User: The target is a MarR family DNA-binding transcriptional regulator from Rhodobacterales.

Target sequence: MTARTESSVTAADEAPPELFMRGLVGHALKRAHHHLHSEAGRQLEGLGLRGATFSALSVICDRPGLRQGELAELLSAERSNIVVTVEALESAGLVVRHRIEDDRRVWQLHPTETGRALCARANAEMRALEDRLLRGLNGRDKARLISLLERIAPPEG

Starting minibinder: SKELREKMEKTVEAYEKNPGQRVLGLAAEVHAIAKIKDGKEKAEAIRDFLKLAAKKLSKERFEKFAETFEVLLSANPELLKYFEKARKEV

A model of the two together, with the target as the first chain:
């Protein structure tokens, strides 16, 4: 149980040495990200979604009317990959594209009702997954964590 | 049609092999079914798809397939109704 809780006796202890990297926030973030990301990947695979496809659909659902160039920027994705992804979503009836009448190079992206339904299901499953993985953190912990991470890397937008 | 059935078979076969990559194929088939004008043909297509999936997929994979299929149909009340009726038969 709690055989040793005092930190003052470290030189004679038989405890394994701590890895230096575990004292670094960057290492902790990398481990946490790897854990959450791998579990999210398994969940999305259960729905038949790839991460890039889900990311694109999710952003389009969050910002109906978003321009295709803006989607590429938000996802930090190659333009050609976004074109292919959007074409696949449109062919599957999940997204519709409209050209702006006065600028034929600009595509506006809207989710279909089917696209919204799939996105809503995926979001619900991702929230449930996050709740399970973060059950050791209460709502204040989660809000604080997000706040701290955003101070490190401010959201785009 | 024969073309639609062939696509359905490919979708189910791919779903068994790589379920994580096949929702776009399933969504495309739902999209094609929604374009059928005759309601009796729509209902028949949905029933045939479920029966094919039930025959070809393991029980666990079929349940996942059916859940995804239902989500994709849920935006169309007519198709969802046909799904619910067919689901009771499978």

All structures and effects here are computed, and none has been checked by experiment.

What does G20E+Q21E do to the binder?

Reply: It is predicted to bind more tightly. In binder helix 2, Glu20 only grazes target Gly48 and Arg50, as the glycine did, while position 21 loses its faint contact with Arg50. Added negative charge may suit that arginine, but neither mutation can be credited alone. This mutant becomes the template, the design on which further mutations are made.

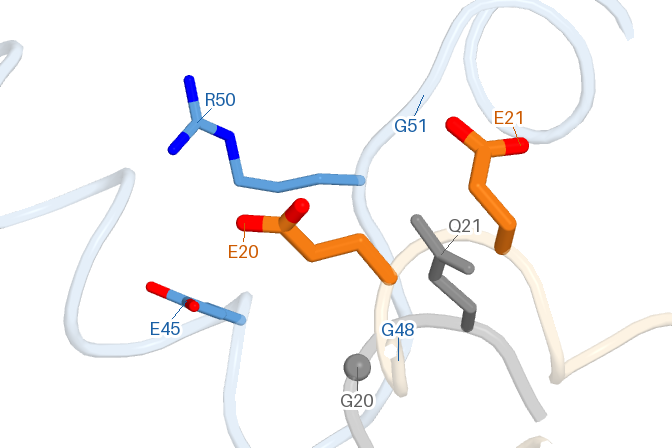
G20E+Q21E near target Glu45, Gly48, Arg50 and Gly51, with old side chains gray, new ones orange and target residues blue. Only one of the repeated predictions is pictured each time, with dashes for its possible hydrogen bonds; only those that persist from model to model count as bonds in the text.

User: What about L24W?

Reply: Computed binding drops sharply. Binder Leu24 rests against target Thr53, and with tryptophan the model cannot place the binder reliably. The double ring is probably too bulky, so leucine stays.

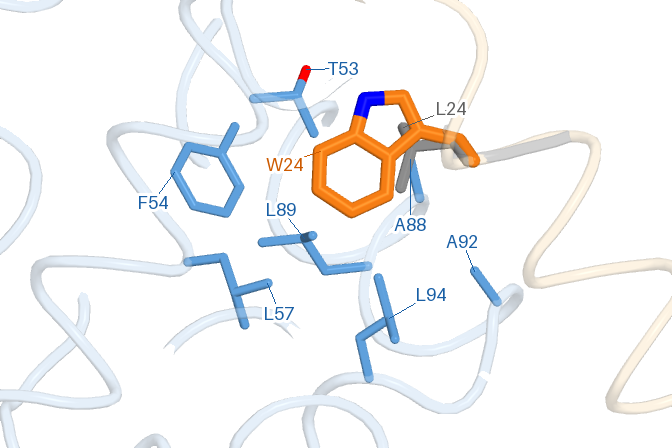
L24W laid onto the earlier pose, with target Thr53, Ala88, Ala92 and Leu94.

User: And V23A, next door?

Reply: This mutant is more likely to bind, by the model. Binder Val23 lay against target Gly48 and Leu118. Alanine keeps the Gly48 contact and adds a hydrogen bond between the two backbones, perhaps because a smaller side chain lets the helix approach the target loop more closely. Ala23 joins the template.

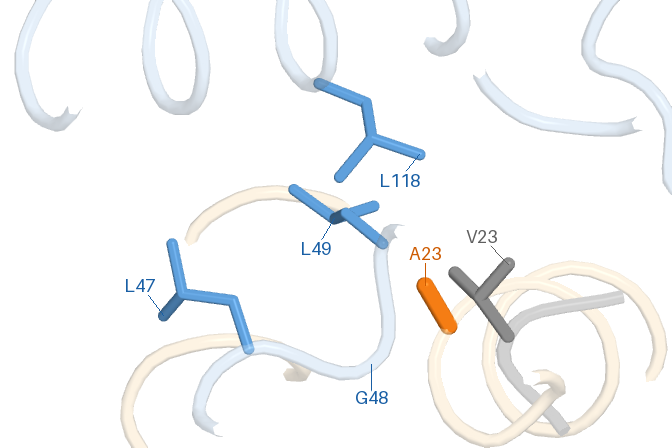
V23A beside target Leu47, Gly48, Leu49 and Leu118.

User: How does A53G fare?

Reply: It gives a predicted gain and is carried forward. Binder position 53, in helix 3, has no lasting contact with the target as either residue, so the contacts do not explain the result.

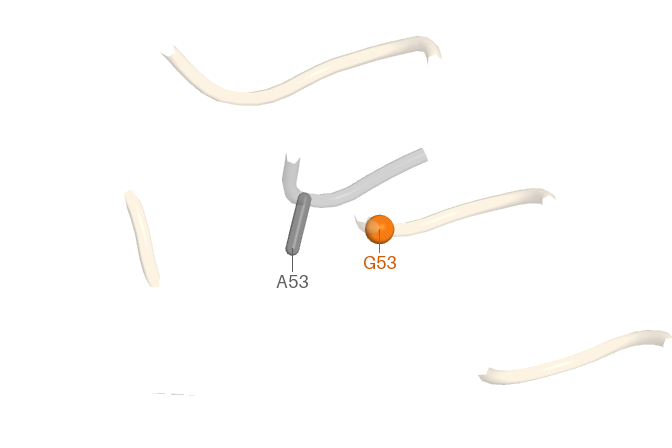
A53G, with no target residue near enough to draw.

User: What happens with A28K?

Reply: Computed binding goes up. Binder Ala28 touched target Ala92, and the longer lysine reaches Ser91 too. Elsewhere, binder Glu20 forms a salt bridge with target Arg50, and binder Lys64 with target Glu125, while binder Leu24 leaves target Ala88 and Ala92. The gain may reflect this wider resettling as well as lysine's reach. The template now includes Lys28.

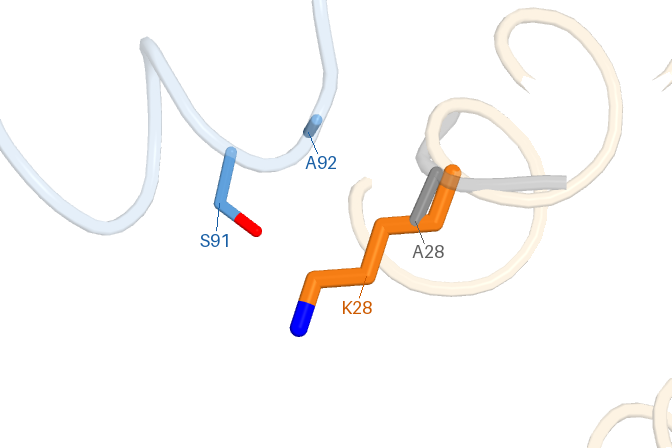
A28K next to target Ser91 and Ala92.

User: What if E20G restores the original glycine?

Reply: The prediction is essentially unchanged. Binder Glu20 meets target Arg50 through packing, a salt bridge and a backbone hydrogen bond. Glycine keeps only the backbone bond, while binder Glu67 gains packing against target Arg121. The glutamate side chain therefore looks dispensable, though the template retains it.

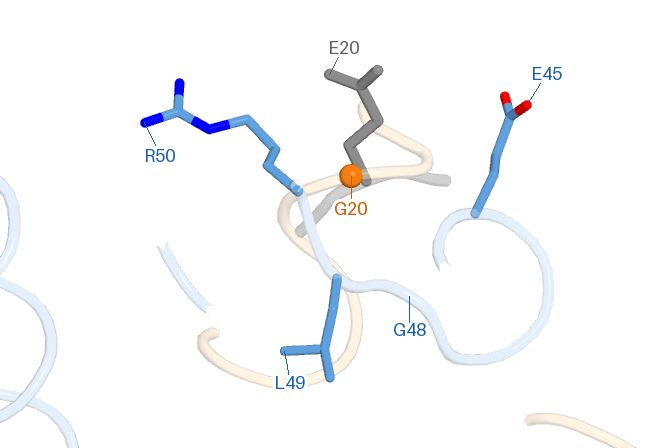
E20G with target Glu45, Gly48, Leu49 and Arg50.

User: What does A75R do?

Reply: It brings a large predicted loss. Ala75, in binder helix 4, nestles against target Glu113 and Thr114. Arginine could in principle pair with the glutamate, but no dependable arrangement of the complex emerges, which suggests too little room. Alanine is kept.

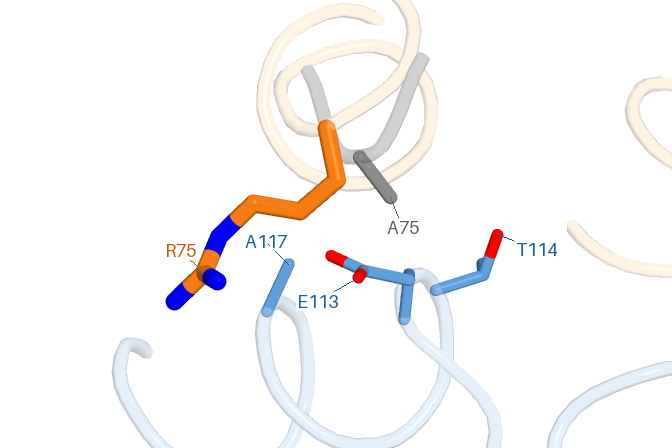
A75R facing target Glu113, Thr114 and Ala117.

User: And P19G?

Reply: The mutant is predicted to bind more weakly. Binder Pro19 leans on target Glu45, a contact glycine loses. Binder Arg22 gains packing against target Gly48, but binder Ala23 and Ala27 slip off target Leu118 and Ala92. Proline's rigid ring may steady this end of helix 2, and it remains in the template.

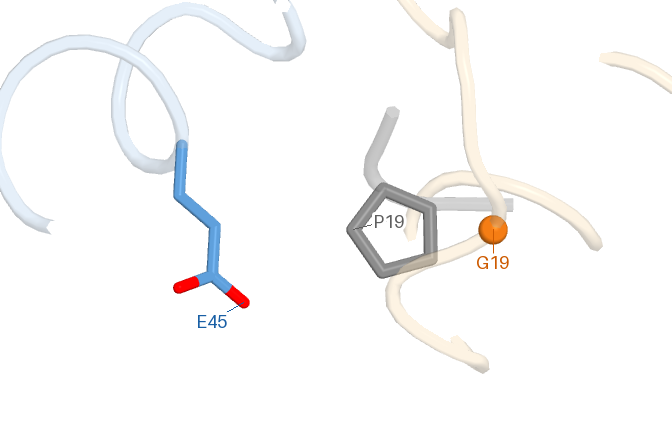
P19G beside target Glu45.

User: How about R5E, in helix 1?

Reply: By the model, it is far less likely to bind, although neither residue at binder position 5 holds a target contact. The binder shifts: its Glu20 loses hold of target Arg50, while its Tyr15 hydrogen-bonds to the backbone of target Gly46. Reversing the charge may disturb the binder's own structure, but the contacts leave the cause open. Arg5 stays.

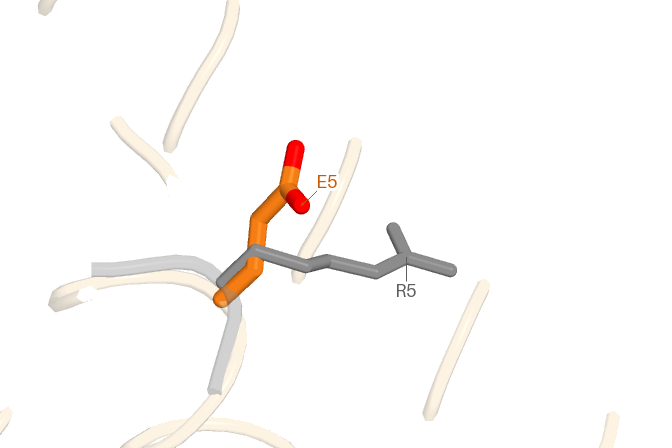
R5E, with the old binder laid onto the new pose and no target residue close enough to show.

User: What does A75M give?

Reply: Computed binding falls steeply. Methionine keeps alanine's contact with target Glu113 but trades Thr114 for Ala117, and binder Glu20, Ala27 and Lys28 all lose contacts over in helix 2. Since both a charged and a nonpolar long side chain fare badly here, size is the likely problem. The template keeps Ala75.

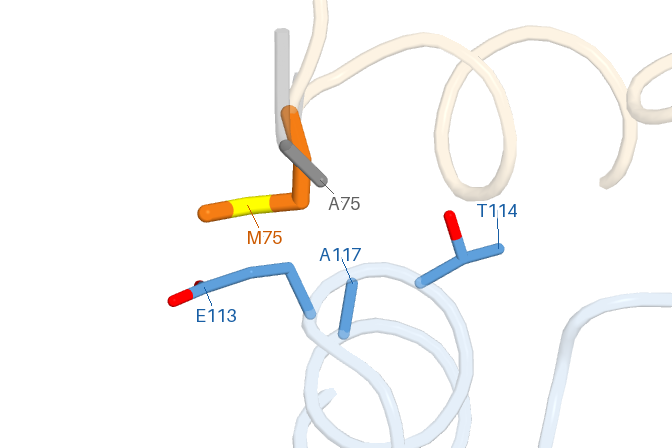
A75M against target Glu113, Thr114 and Ala117.

User: What about K28R, which keeps the charge?

Reply: That is a predicted loss. Binder Lys28 touches target Ser91 and Ala92, whereas arginine touches only Ala92. Binder Glu20 also loses its backbone bond and salt bridge to target Arg50. Positive charge alone seems insufficient, and the slimmer lysine, which is retained, may fit better.

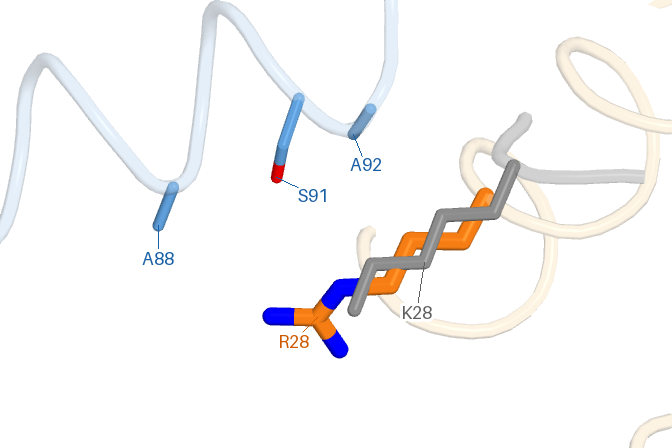
K28R near target Ala88, Ser91 and Ala92.

User: And R22Q?

Reply: Predicted binding is much weaker. The backbone of binder Arg22 hydrogen-bonds to that of target Gly48, and glutamine loses touch with the target. The backbone bonds from binder Glu20 and Ala23 vanish too, while binder Tyr15 settles against target Gly46. Glutamine has the same backbone atoms, so arginine presumably helps indirectly, by positioning this stretch. It stays.

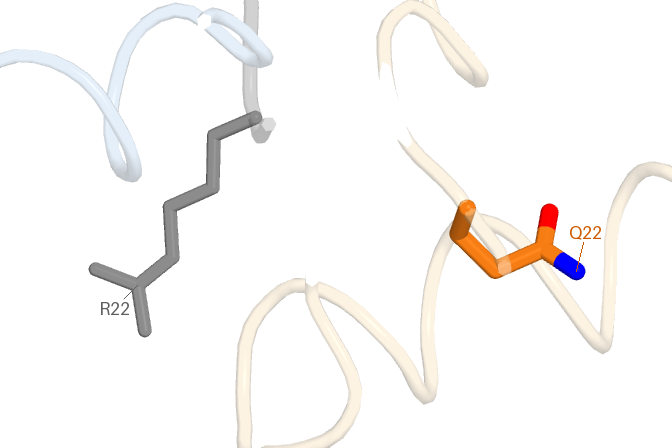
R22Q, with the old binder laid onto the new pose and no target residue in drawing range.

User: What is the effect of V71P?

Reply: The mutant is much less likely to bind, by the model. Binder Val71 sits against target Ala117 and Arg121, and with proline the binder's placement becomes uncertain. Proline lacks the backbone NH that a helix uses for hydrogen bonding, so it may distort helix 4. Valine remains.

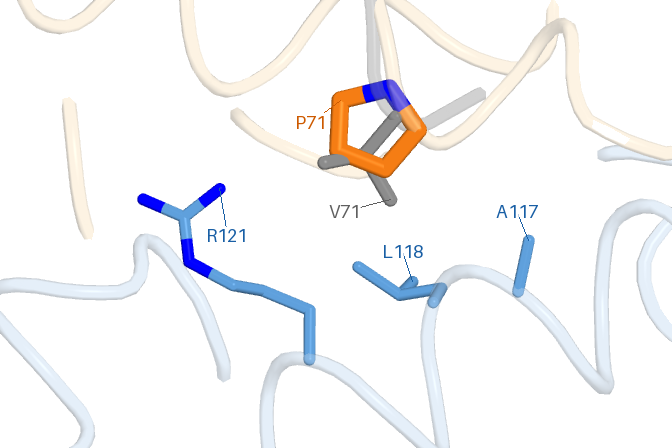
V71P laid onto the earlier pose, with target Ala117, Leu118 and Arg121.

User: How does R22N+L24I do?

Reply: Computed binding goes down. Binder Ile24 still meets target Thr53 as leucine did, but Asn22 merely brushes target Gly48, without arginine's backbone bond. Binder Ala27 and Lys28 also lose target Ala92 and Ser91. The missing bond echoes R22Q, though the effects of the two mutations cannot be separated. Neither is adopted.

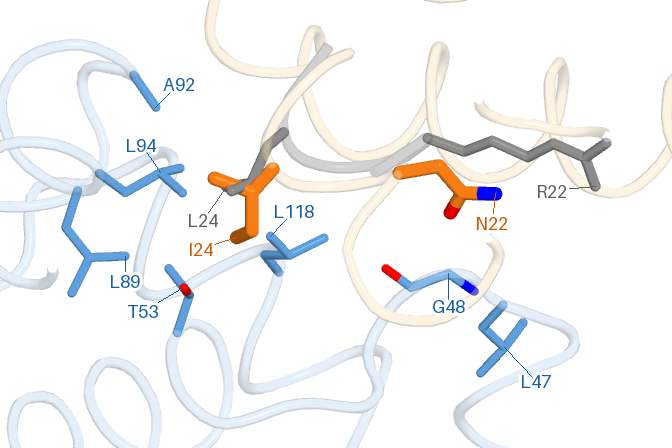
R22N+L24I with target Gly48, Thr53, Ala92 and Leu118.

User: And S74R?

Reply: The predicted loss is large. Binder Ser74 only skims target Ala117, while arginine puts a positive charge close to target Arg121. Repulsion may unseat the binder, whose Glu20 and Arg22 lose their backbone bonds to target Arg50 and Gly48. The template keeps serine.

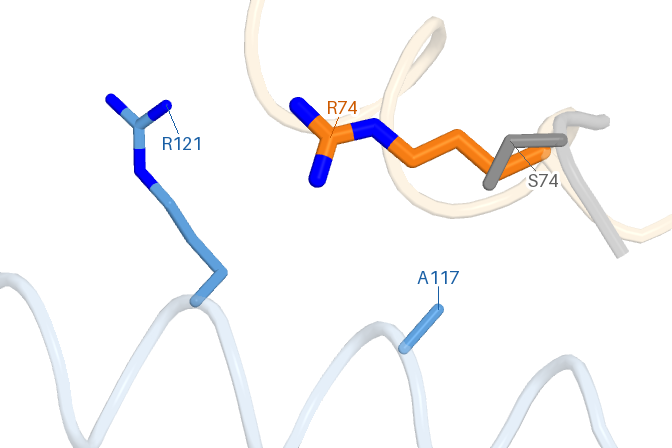
S74R near target Ala117 and Arg121.

User: What happens with E67P?

Reply: It is predicted to bind more weakly. Binder Glu67 forms a salt bridge with target Arg121, which proline hardly reaches. Binder Lys64 also loses its bridge to target Glu125, and binder Pro19 leaves target Glu45. Lost charge and helix strain could both contribute, and Glu67 stays.

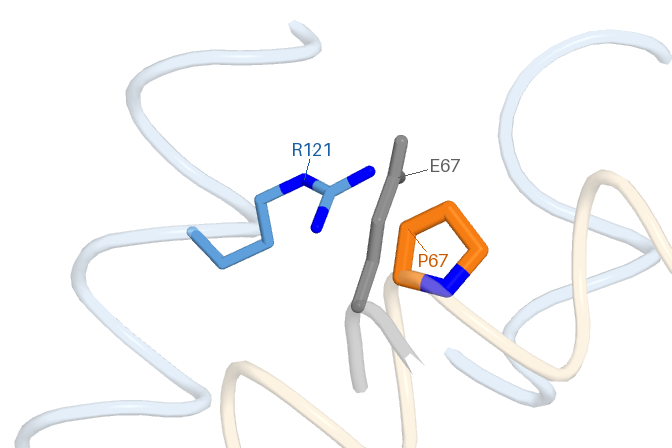
E67P opposite target Arg121.

User: What about K64L?

Reply: The model rates it less likely to bind. Binder Lys64 pairs with target Glu125, while leucine lies against target Gly46 instead, and binder Glu20 loses its backbone bond to target Arg50. A nonpolar contact apparently does not make up for the charge pair, so lysine is kept.

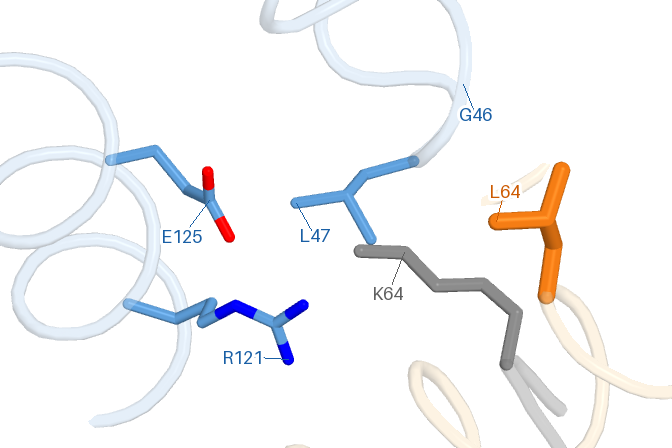
K64L with target Gly46, Leu47, Arg121 and Glu125.

User: And E20T?

Reply: Computed binding declines. Threonine loses all of binder Glu20's contacts with target Arg50, and the bridge from binder Lys64 to target Glu125 goes too. Glycine kept the backbone bond with no predicted cost, so that bond probably matters more than the charge. Threonine's branching near the backbone may hinder it. Glu20 remains.

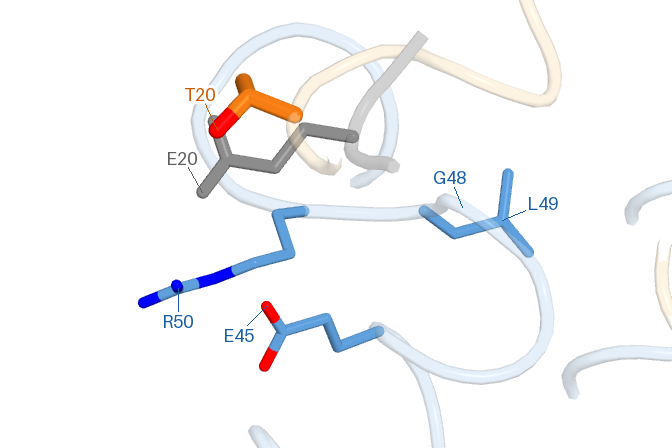
E20T beside target Glu45, Gly48, Leu49 and Arg50.

User: Which design is best overall, and what does this target want?

Reply: The best is the template carrying G20E+Q21E+V23A+A28K+A53G. It is predicted to bind far more tightly than the start, with a confidently modelled interface.

Its sequence: SKELREKMEKTVEAYEKNPEERALGLAKEVHAIAKIKDGKEKAEAIRDFLKLGAKKLSKERFEKFAETFEVLLSANPELLKYFEKARKEV

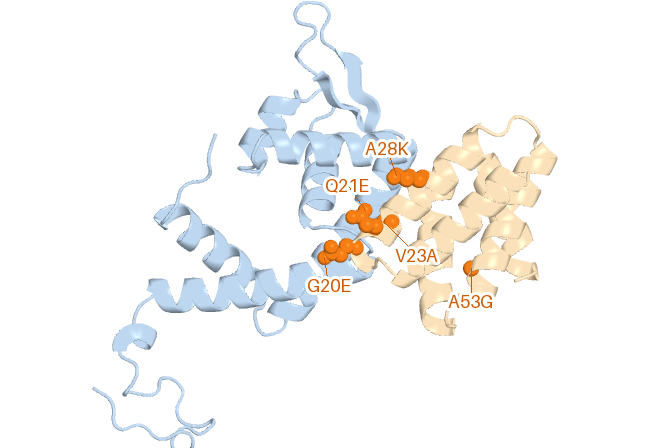
The whole final complex, target pale blue and binder pale orange, with side chains that differ from the start as orange spheres.

The predictions favor a binder whose helix 2 lies close against the target loop from Gly48 to Arg50, with backbone hydrogen bonds from positions 20, 22 and 23. That goes with proline at 19, glutamate or glycine at 20, arginine at 22 and a small alanine at 23. Further along, they favor leucine at 24 against target Thr53 and lysine at 28 against target Ser91 and Ala92. Binder Ala27 and His31 also touch the target around Ala92, but neither is varied.

In binder helix 4, the model prefers complementary charges, with Lys64 facing target Glu125 and Glu67 facing target Arg121. Binder Val71, the unvaried Leu72 and a small Ala75 cover the target helix from Glu113 to Arg121.

The predictions disfavor bulky side chains at binder positions 24 and 75, threonine at 20, proline at 67 or 71, and a positive charge at 74 beside target Arg121. Away from the interface they favor Gly53 and keeping Arg5 in the binder, for reasons the contacts do not reveal.